A nanobody against the Rieske subunit of cytochrome bc1

The surface covered by this nanobody was made mostly of loops, offering a tryptophan, several aliphatic side chains, exposed backbone around a glycine, and a few acidic groups. It belonged to the Rieske iron-sulfur subunit of the cytochrome bc1 complex from an Actinomycetes bacterium.

Target sequence: MGITRRYLLRTGWKIGGGMLALLAGWTSWELLRPLTVAGASGKMKLGSPANYKAGTATFVNQGRLWVSNADGHLFALSQKCPHLGCRVPFCESSGRFECPCHGSVFDIAGEWISGPSPRGMDQHPLTVENDVLIVDTSQKINGPDHGAVAFLTDSKGPACAGNG

Starting nanobody sequence: EVQLVESGGGLVQPGGSLRLSCAASDYSFSEYSFGWYRQAPGKGREFVAAISYRGRTLYADSVKGRFTISRDNSKNTVYLQMNSLRAEDTAVYYCAARYYPSRPYSYWGQGTQVTVSS

All structures and changes in binding described here came from computer prediction, and none was measured at the bench. Residues are numbered sequentially along each chain, not by an antibody scheme.

In the starting model, the nanobody's framework residues Tyr37 and Phe47 met target His146, CDR2 gathered around target Val149, and CDR3 lay along target Gly147 to Ala150. Each trial made one or two swaps in the reference, meaning the best design so far, and was judged against it.

The first trial, Leu58Phe in CDR2, came out far behind in the prediction. The leucine had nestled against target Trp112, Ile113 and Val149, whereas the variant could not be placed reliably on the target. Phenylalanine is also hydrophobic, so the loss suggested that this patch was sensitive to size and shape.

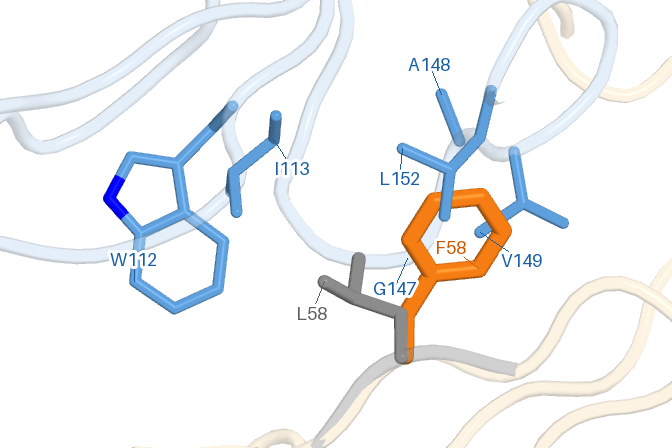
Leu58Phe is laid onto the earlier design's pose near target Trp112, Ile113 and Val149, with the old side chain in gray, the new one in orange and target residues in blue. Only one of the repeated predictions is pictured each time, with dashes for its possible hydrogen bonds; the discussion ignores those that don't recur across predictions.

Trial 2 combined Arg54His and Leu58Gln in CDR2 and also fell far behind. Arg54 had formed a salt bridge with target Asp71, and Leu58 had covered the hydrophobic patch. No dependable binding arrangement emerged for the variant. A short, mostly neutral histidine would be a poor salt-bridge partner, and a polar glutamine a poor match for the patch, but their effects could not be separated.

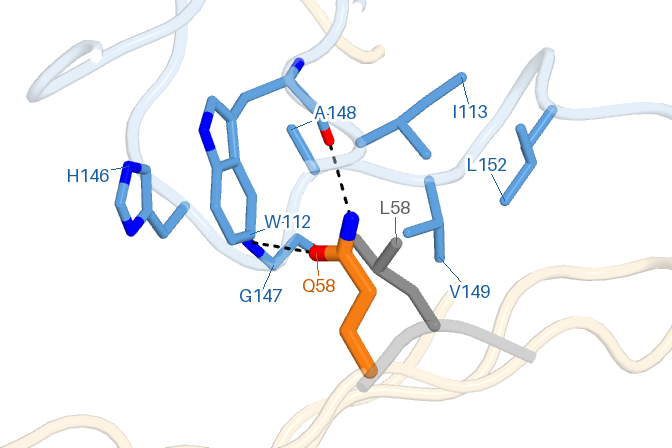
Leu58Gln is shown with target Trp112, Ile113, Val149 and their neighbours.

Ile51Trp, in trial 3, left the design far behind the reference. This CDR2 isoleucine had only grazed target Val149, yet with tryptophan the nanobody's position became uncertain. So slight a contact did not explain the loss, though the large ring may have disturbed the nanobody's own packing beneath CDR2.

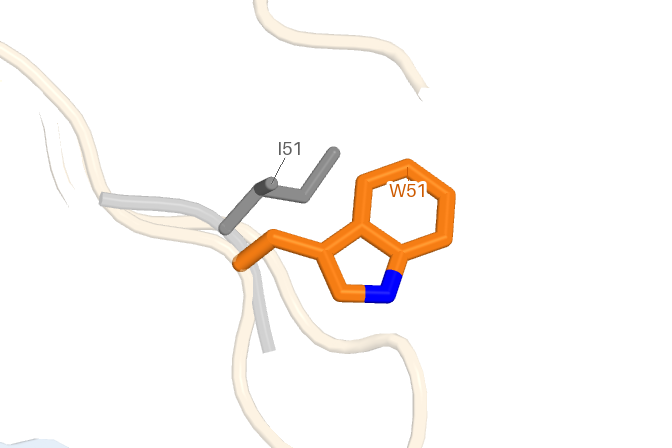
Ile51Trp is shown with no target residue close enough to draw.

In trial 4, Ser52Trp likewise came out far behind in the prediction. The small CDR2 serine had rested against target Val149, and its replacement gave no trustworthy model of the complex. There was probably too little room for an indole ring so close to the target loop.

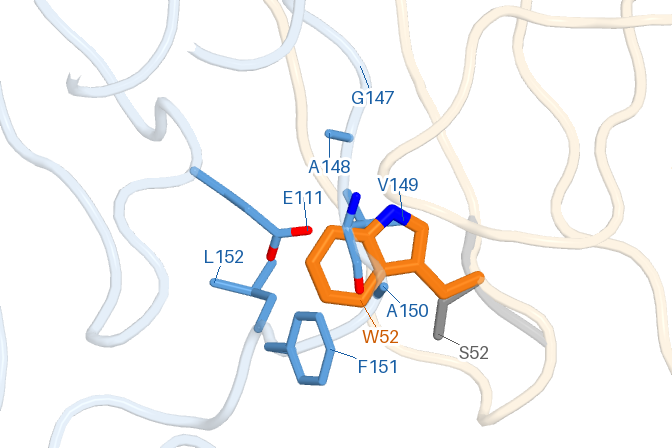
Ser52Trp is overlaid on the earlier design's pose beside the target stretch from Gly147 to Leu152.

Trial 5 made the CDR2 swap Tyr53Thr, which came out ahead. Neither residue kept a consistent contact with the target, so the contacts offered no explanation. An indirect effect of the smaller, branched side chain on loop shape was one possibility. Thr53 was carried forward in the new reference.

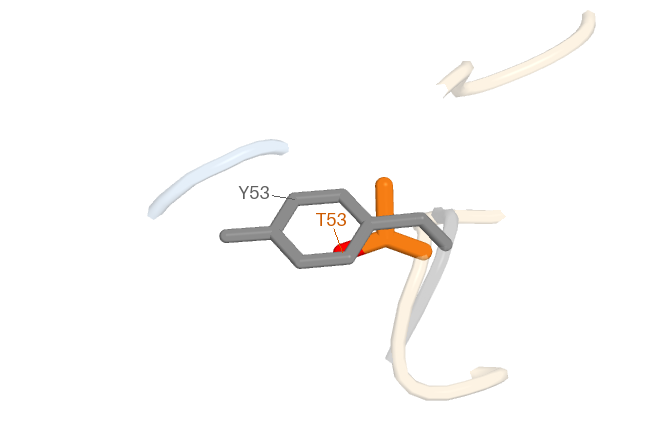
Tyr53Thr appears without any target residue in drawing range.

Trial 6 paired Tyr59Phe in CDR2 with Tyr105Trp in CDR3, and the prediction put it far behind. Tyr59 had only brushed target Trp112, while Tyr105 had made a hydrogen bond to the backbone of target Gly147. The variant found no reliable placement. Tryptophan is bulkier than tyrosine and lacks its hydroxyl, so it may have been unable to keep that bond, although this trial alone could not assign the loss to either swap.

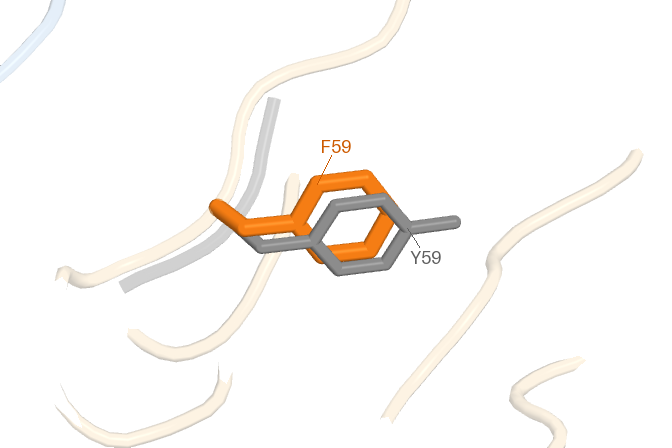
Tyr59Phe is pictured with no target residue near enough to include.

Tyr59Phe returned in trial 7 alongside Pro101Gly in CDR3, and the pair finished about level with the reference. Phe59 brushed target Trp112 as the tyrosine had, while Gly101 gave up the proline's contact with target Ala150. Neither the hydroxyl at position 59 nor that contact seemed essential here, which made Tyr105Trp the likelier cause of the previous loss. Neither swap was kept.

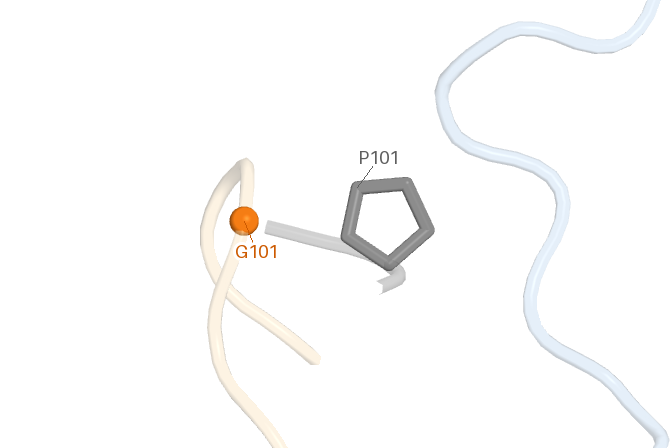
Pro101Gly is shown with the old binder laid onto the new pose and no target residue close enough to draw.

With Tyr59Trp, trial 8 dropped far behind. A glancing contact with target Trp112 gave way to an equally faint one with target Ile113, too small a change to account for the result. Since phenylalanine had appeared acceptable, the extra bulk of the double ring was a plausible cause.

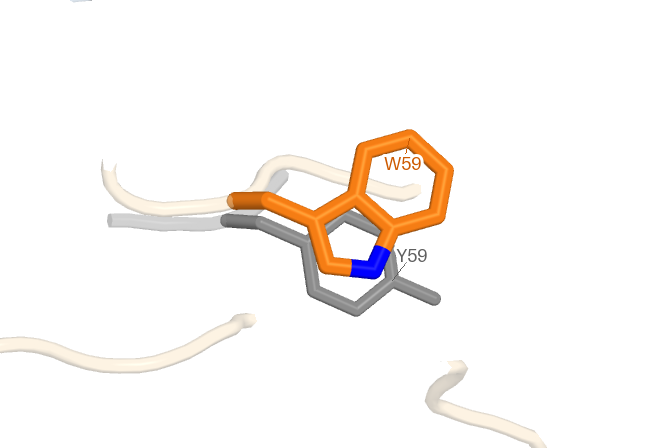
Tyr59Trp is drawn with no target residue in range.

Trial 9, Arg54Leu, came out far behind in the prediction. The arginine's salt bridge to target Asp71 disappeared, and leucine made no lasting contact in its place. Because this swap was made alone, it gave clearer evidence than trial 2 that a long, positively charged side chain suited this position.

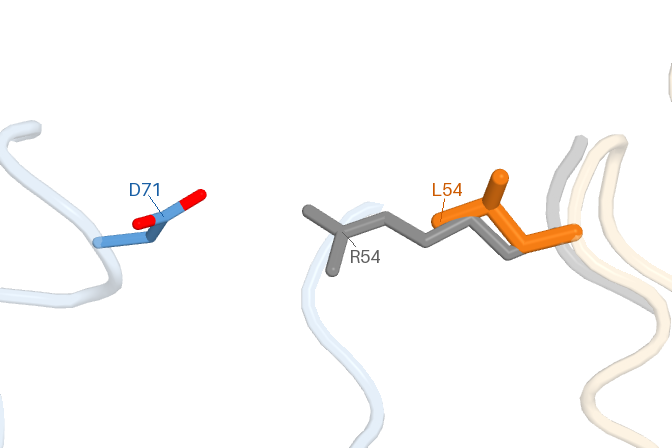
Arg54Leu is shown with target Asp71.

Arg56Lys in CDR2 and Ser102Val in CDR3 together moved trial 10 ahead. Like the arginine before it, Lys56 lay against target Leu152 and formed a salt bridge with target Asp154, as expected of another positive charge on a hydrocarbon stem. Position 102 had no persistent target contact before or after. The contacts did not reveal which swap helped, and both entered the reference.

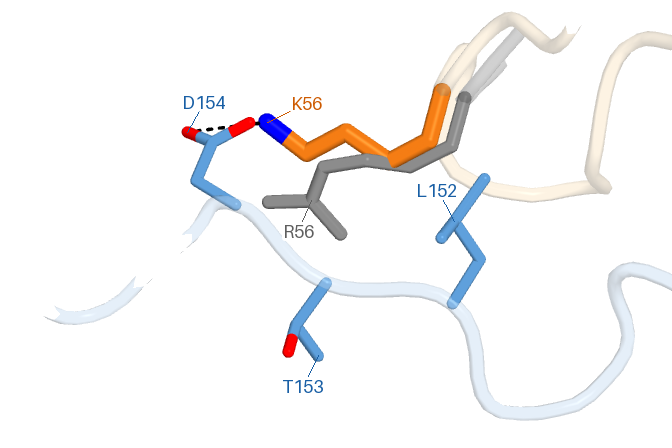
Arg56Lys appears beside target Leu152, Thr153 and Asp154.

Trial 11 introduced Arg98Ala in CDR3 and came out far ahead in the prediction. Arg98 had hydrogen-bonded to the backbone of target Gly147 in the starting design, but in the current reference it only skimmed target Asp145, His146 and Gly147. Alanine made no regular contact itself, and the gains appeared further along CDR3. Tyr100 acquired a hydrogen bond to target Asp71, and Pro101 settled against target His73 and Phe151. Removing a long, little-used side chain probably let the loop fit the target more closely. Ala98 was carried forward.

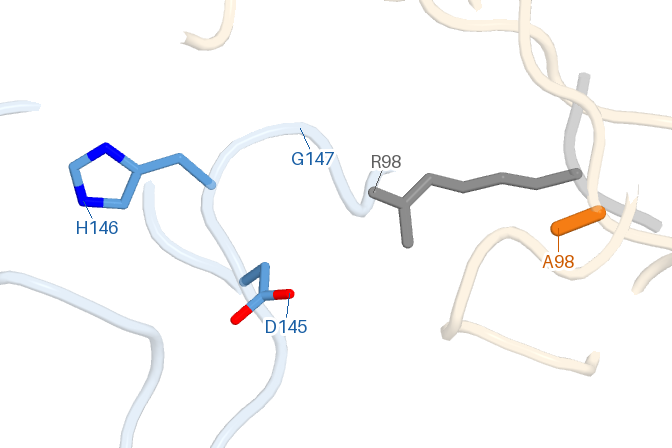
Arg98Ala is shown next to target Asp145, His146 and Gly147.

Leu58Gly put trial 12 far behind the new reference. Glycine left no side chain to cover target Trp112, Ile113 and Val149, and the complex could no longer be modelled with any certainty. Taken with the phenylalanine and glutamine variants, this suggested a need for a nonpolar side chain of about leucine's size.

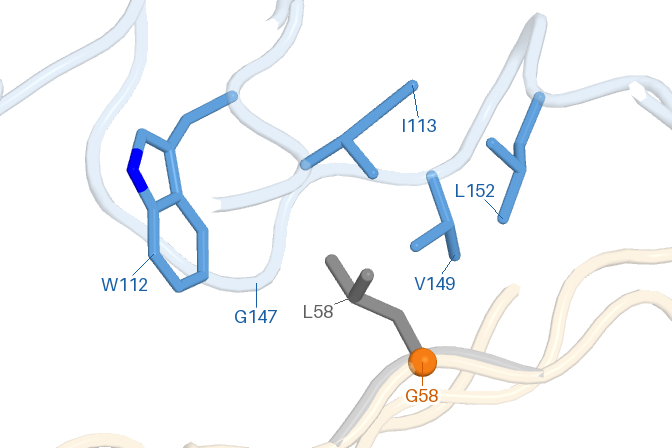
Leu58Gly is superimposed on the earlier design's pose near target Trp112, Ile113 and Val149.

In trial 13, Ser52Asn came out roughly even. Asparagine kept the serine's packing against target Val149 and added hydrogen bonds to the backbone of target Val149 and Leu152. Those bonds may only have repaid the cost of taking the amide out of water. The reference retained serine.

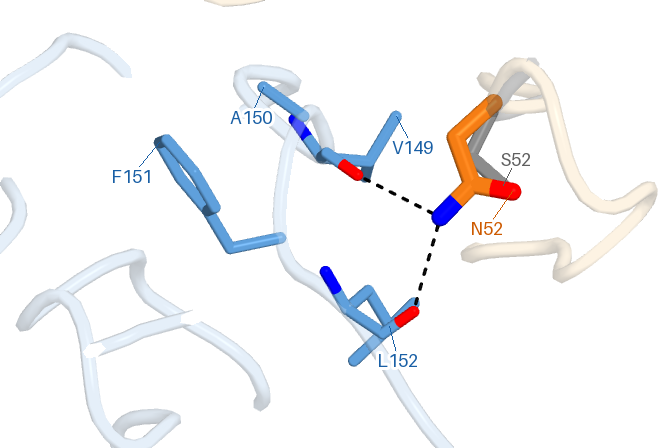
Ser52Asn is pictured with target Val149, Ala150, Phe151 and Leu152.

Ser52Asp, in trial 14, landed far behind in the prediction. Aspartate still touched target Val149, but the surrounding contacts shifted. Arg54 lost its salt bridge and Tyr100 its hydrogen bond to target Asp71, and Lys56 no longer lay against target Leu152. New hydrogen bonds from Arg54 and Asp61 to the target backbone, at Leu152 and Gly115 respectively, did not compensate. As the similarly sized asparagine had been tolerated, the negative charge was the likely problem, perhaps because it diverted the nearby Arg54 and Lys56.

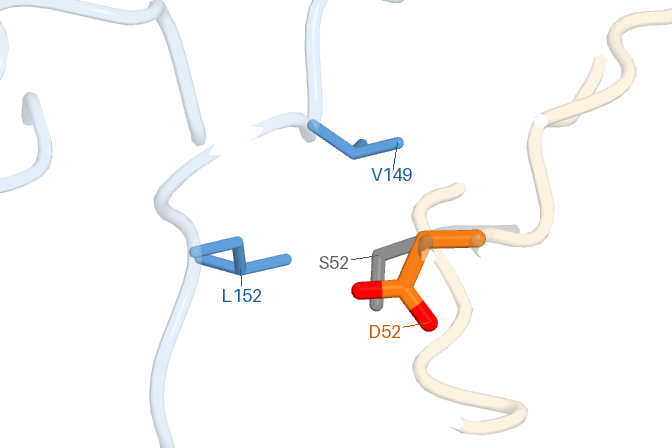
Ser52Asp is shown alongside target Val149 and Leu152.

Trial 15 made the CDR3 swap Tyr100Leu and finished far behind. Tyrosine had hydrogen-bonded to target Asp71 while pressing against target His73, Ala150 and Phe151, of which leucine kept only the Ala150 contact. Pro101 also lost its hold on target His73 and Phe151, and Arg103 its hydrogen bond to target Gln123, although framework Asp61 gained one to the backbone of target Gly115. The ring and its hydroxyl thus appeared to support the placement of the neighbouring loop residues as well.

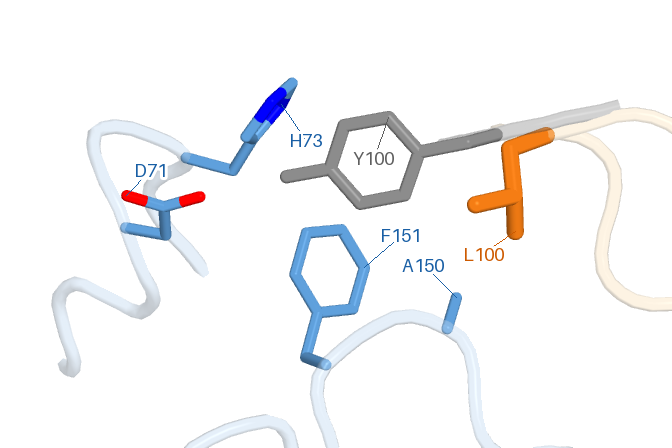
Tyr100Leu appears with target Asp71, His73, Ala150 and Phe151.

The best design overall was that of trial 11, carrying Tyr53Thr, Arg56Lys, Arg98Ala and Ser102Val. It came out far ahead of the starting nanobody, and its interface was predicted with confidence.

Final sequence: EVQLVESGGGLVQPGGSLRLSCAASDYSFSEYSFGWYRQAPGKGREFVAAISTRGKTLYADSVKGRFTISRDNSKNTVYLQMNSLRAEDTAVYYCAAAYYPVRPYSYWGQGTQVTVSS

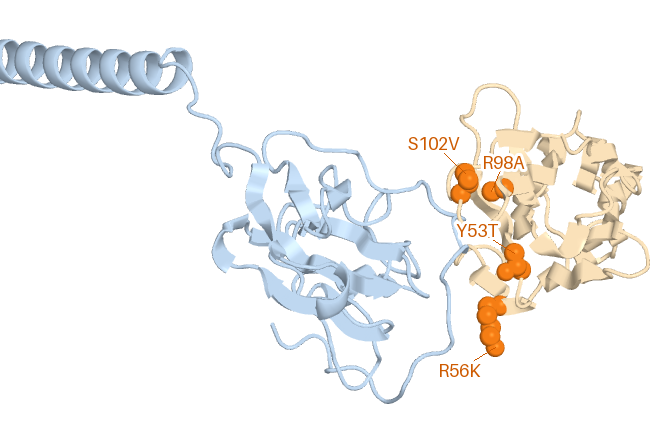
The whole final complex is shown with the target in pale blue, the binder in pale orange and the side chains that differ from the start as orange spheres.

Overall, the predictions favored a binder that covered target Trp112, Ile113 and Val149 with Leu58, supported by Phe47 and Ala50, and kept a small neutral residue, serine or asparagine, at position 52. Positive side chains at binder positions 54 and 56 met target Asp71 and Asp154, while Tyr37 and Tyr105 hydrogen-bonded to the target backbone at His146 and Gly147. In CDR3, the favored arrangement had a small residue at 98, with Tyr100 and Pro101 against target His73 and Phe151. Binder Arg103 lay against target Phe75, Glu111, Pro144 and Phe151, though it was never varied.

The predictions disfavored tryptophan at binder positions 51, 52 and 59, and probably at 105, along with a negative charge at 52 and every tested replacement of Arg54, Leu58 or Tyr100. They favored preserving the chemistry of those anchors while trimming large side chains that had little contact with the target, as at positions 53 and 98.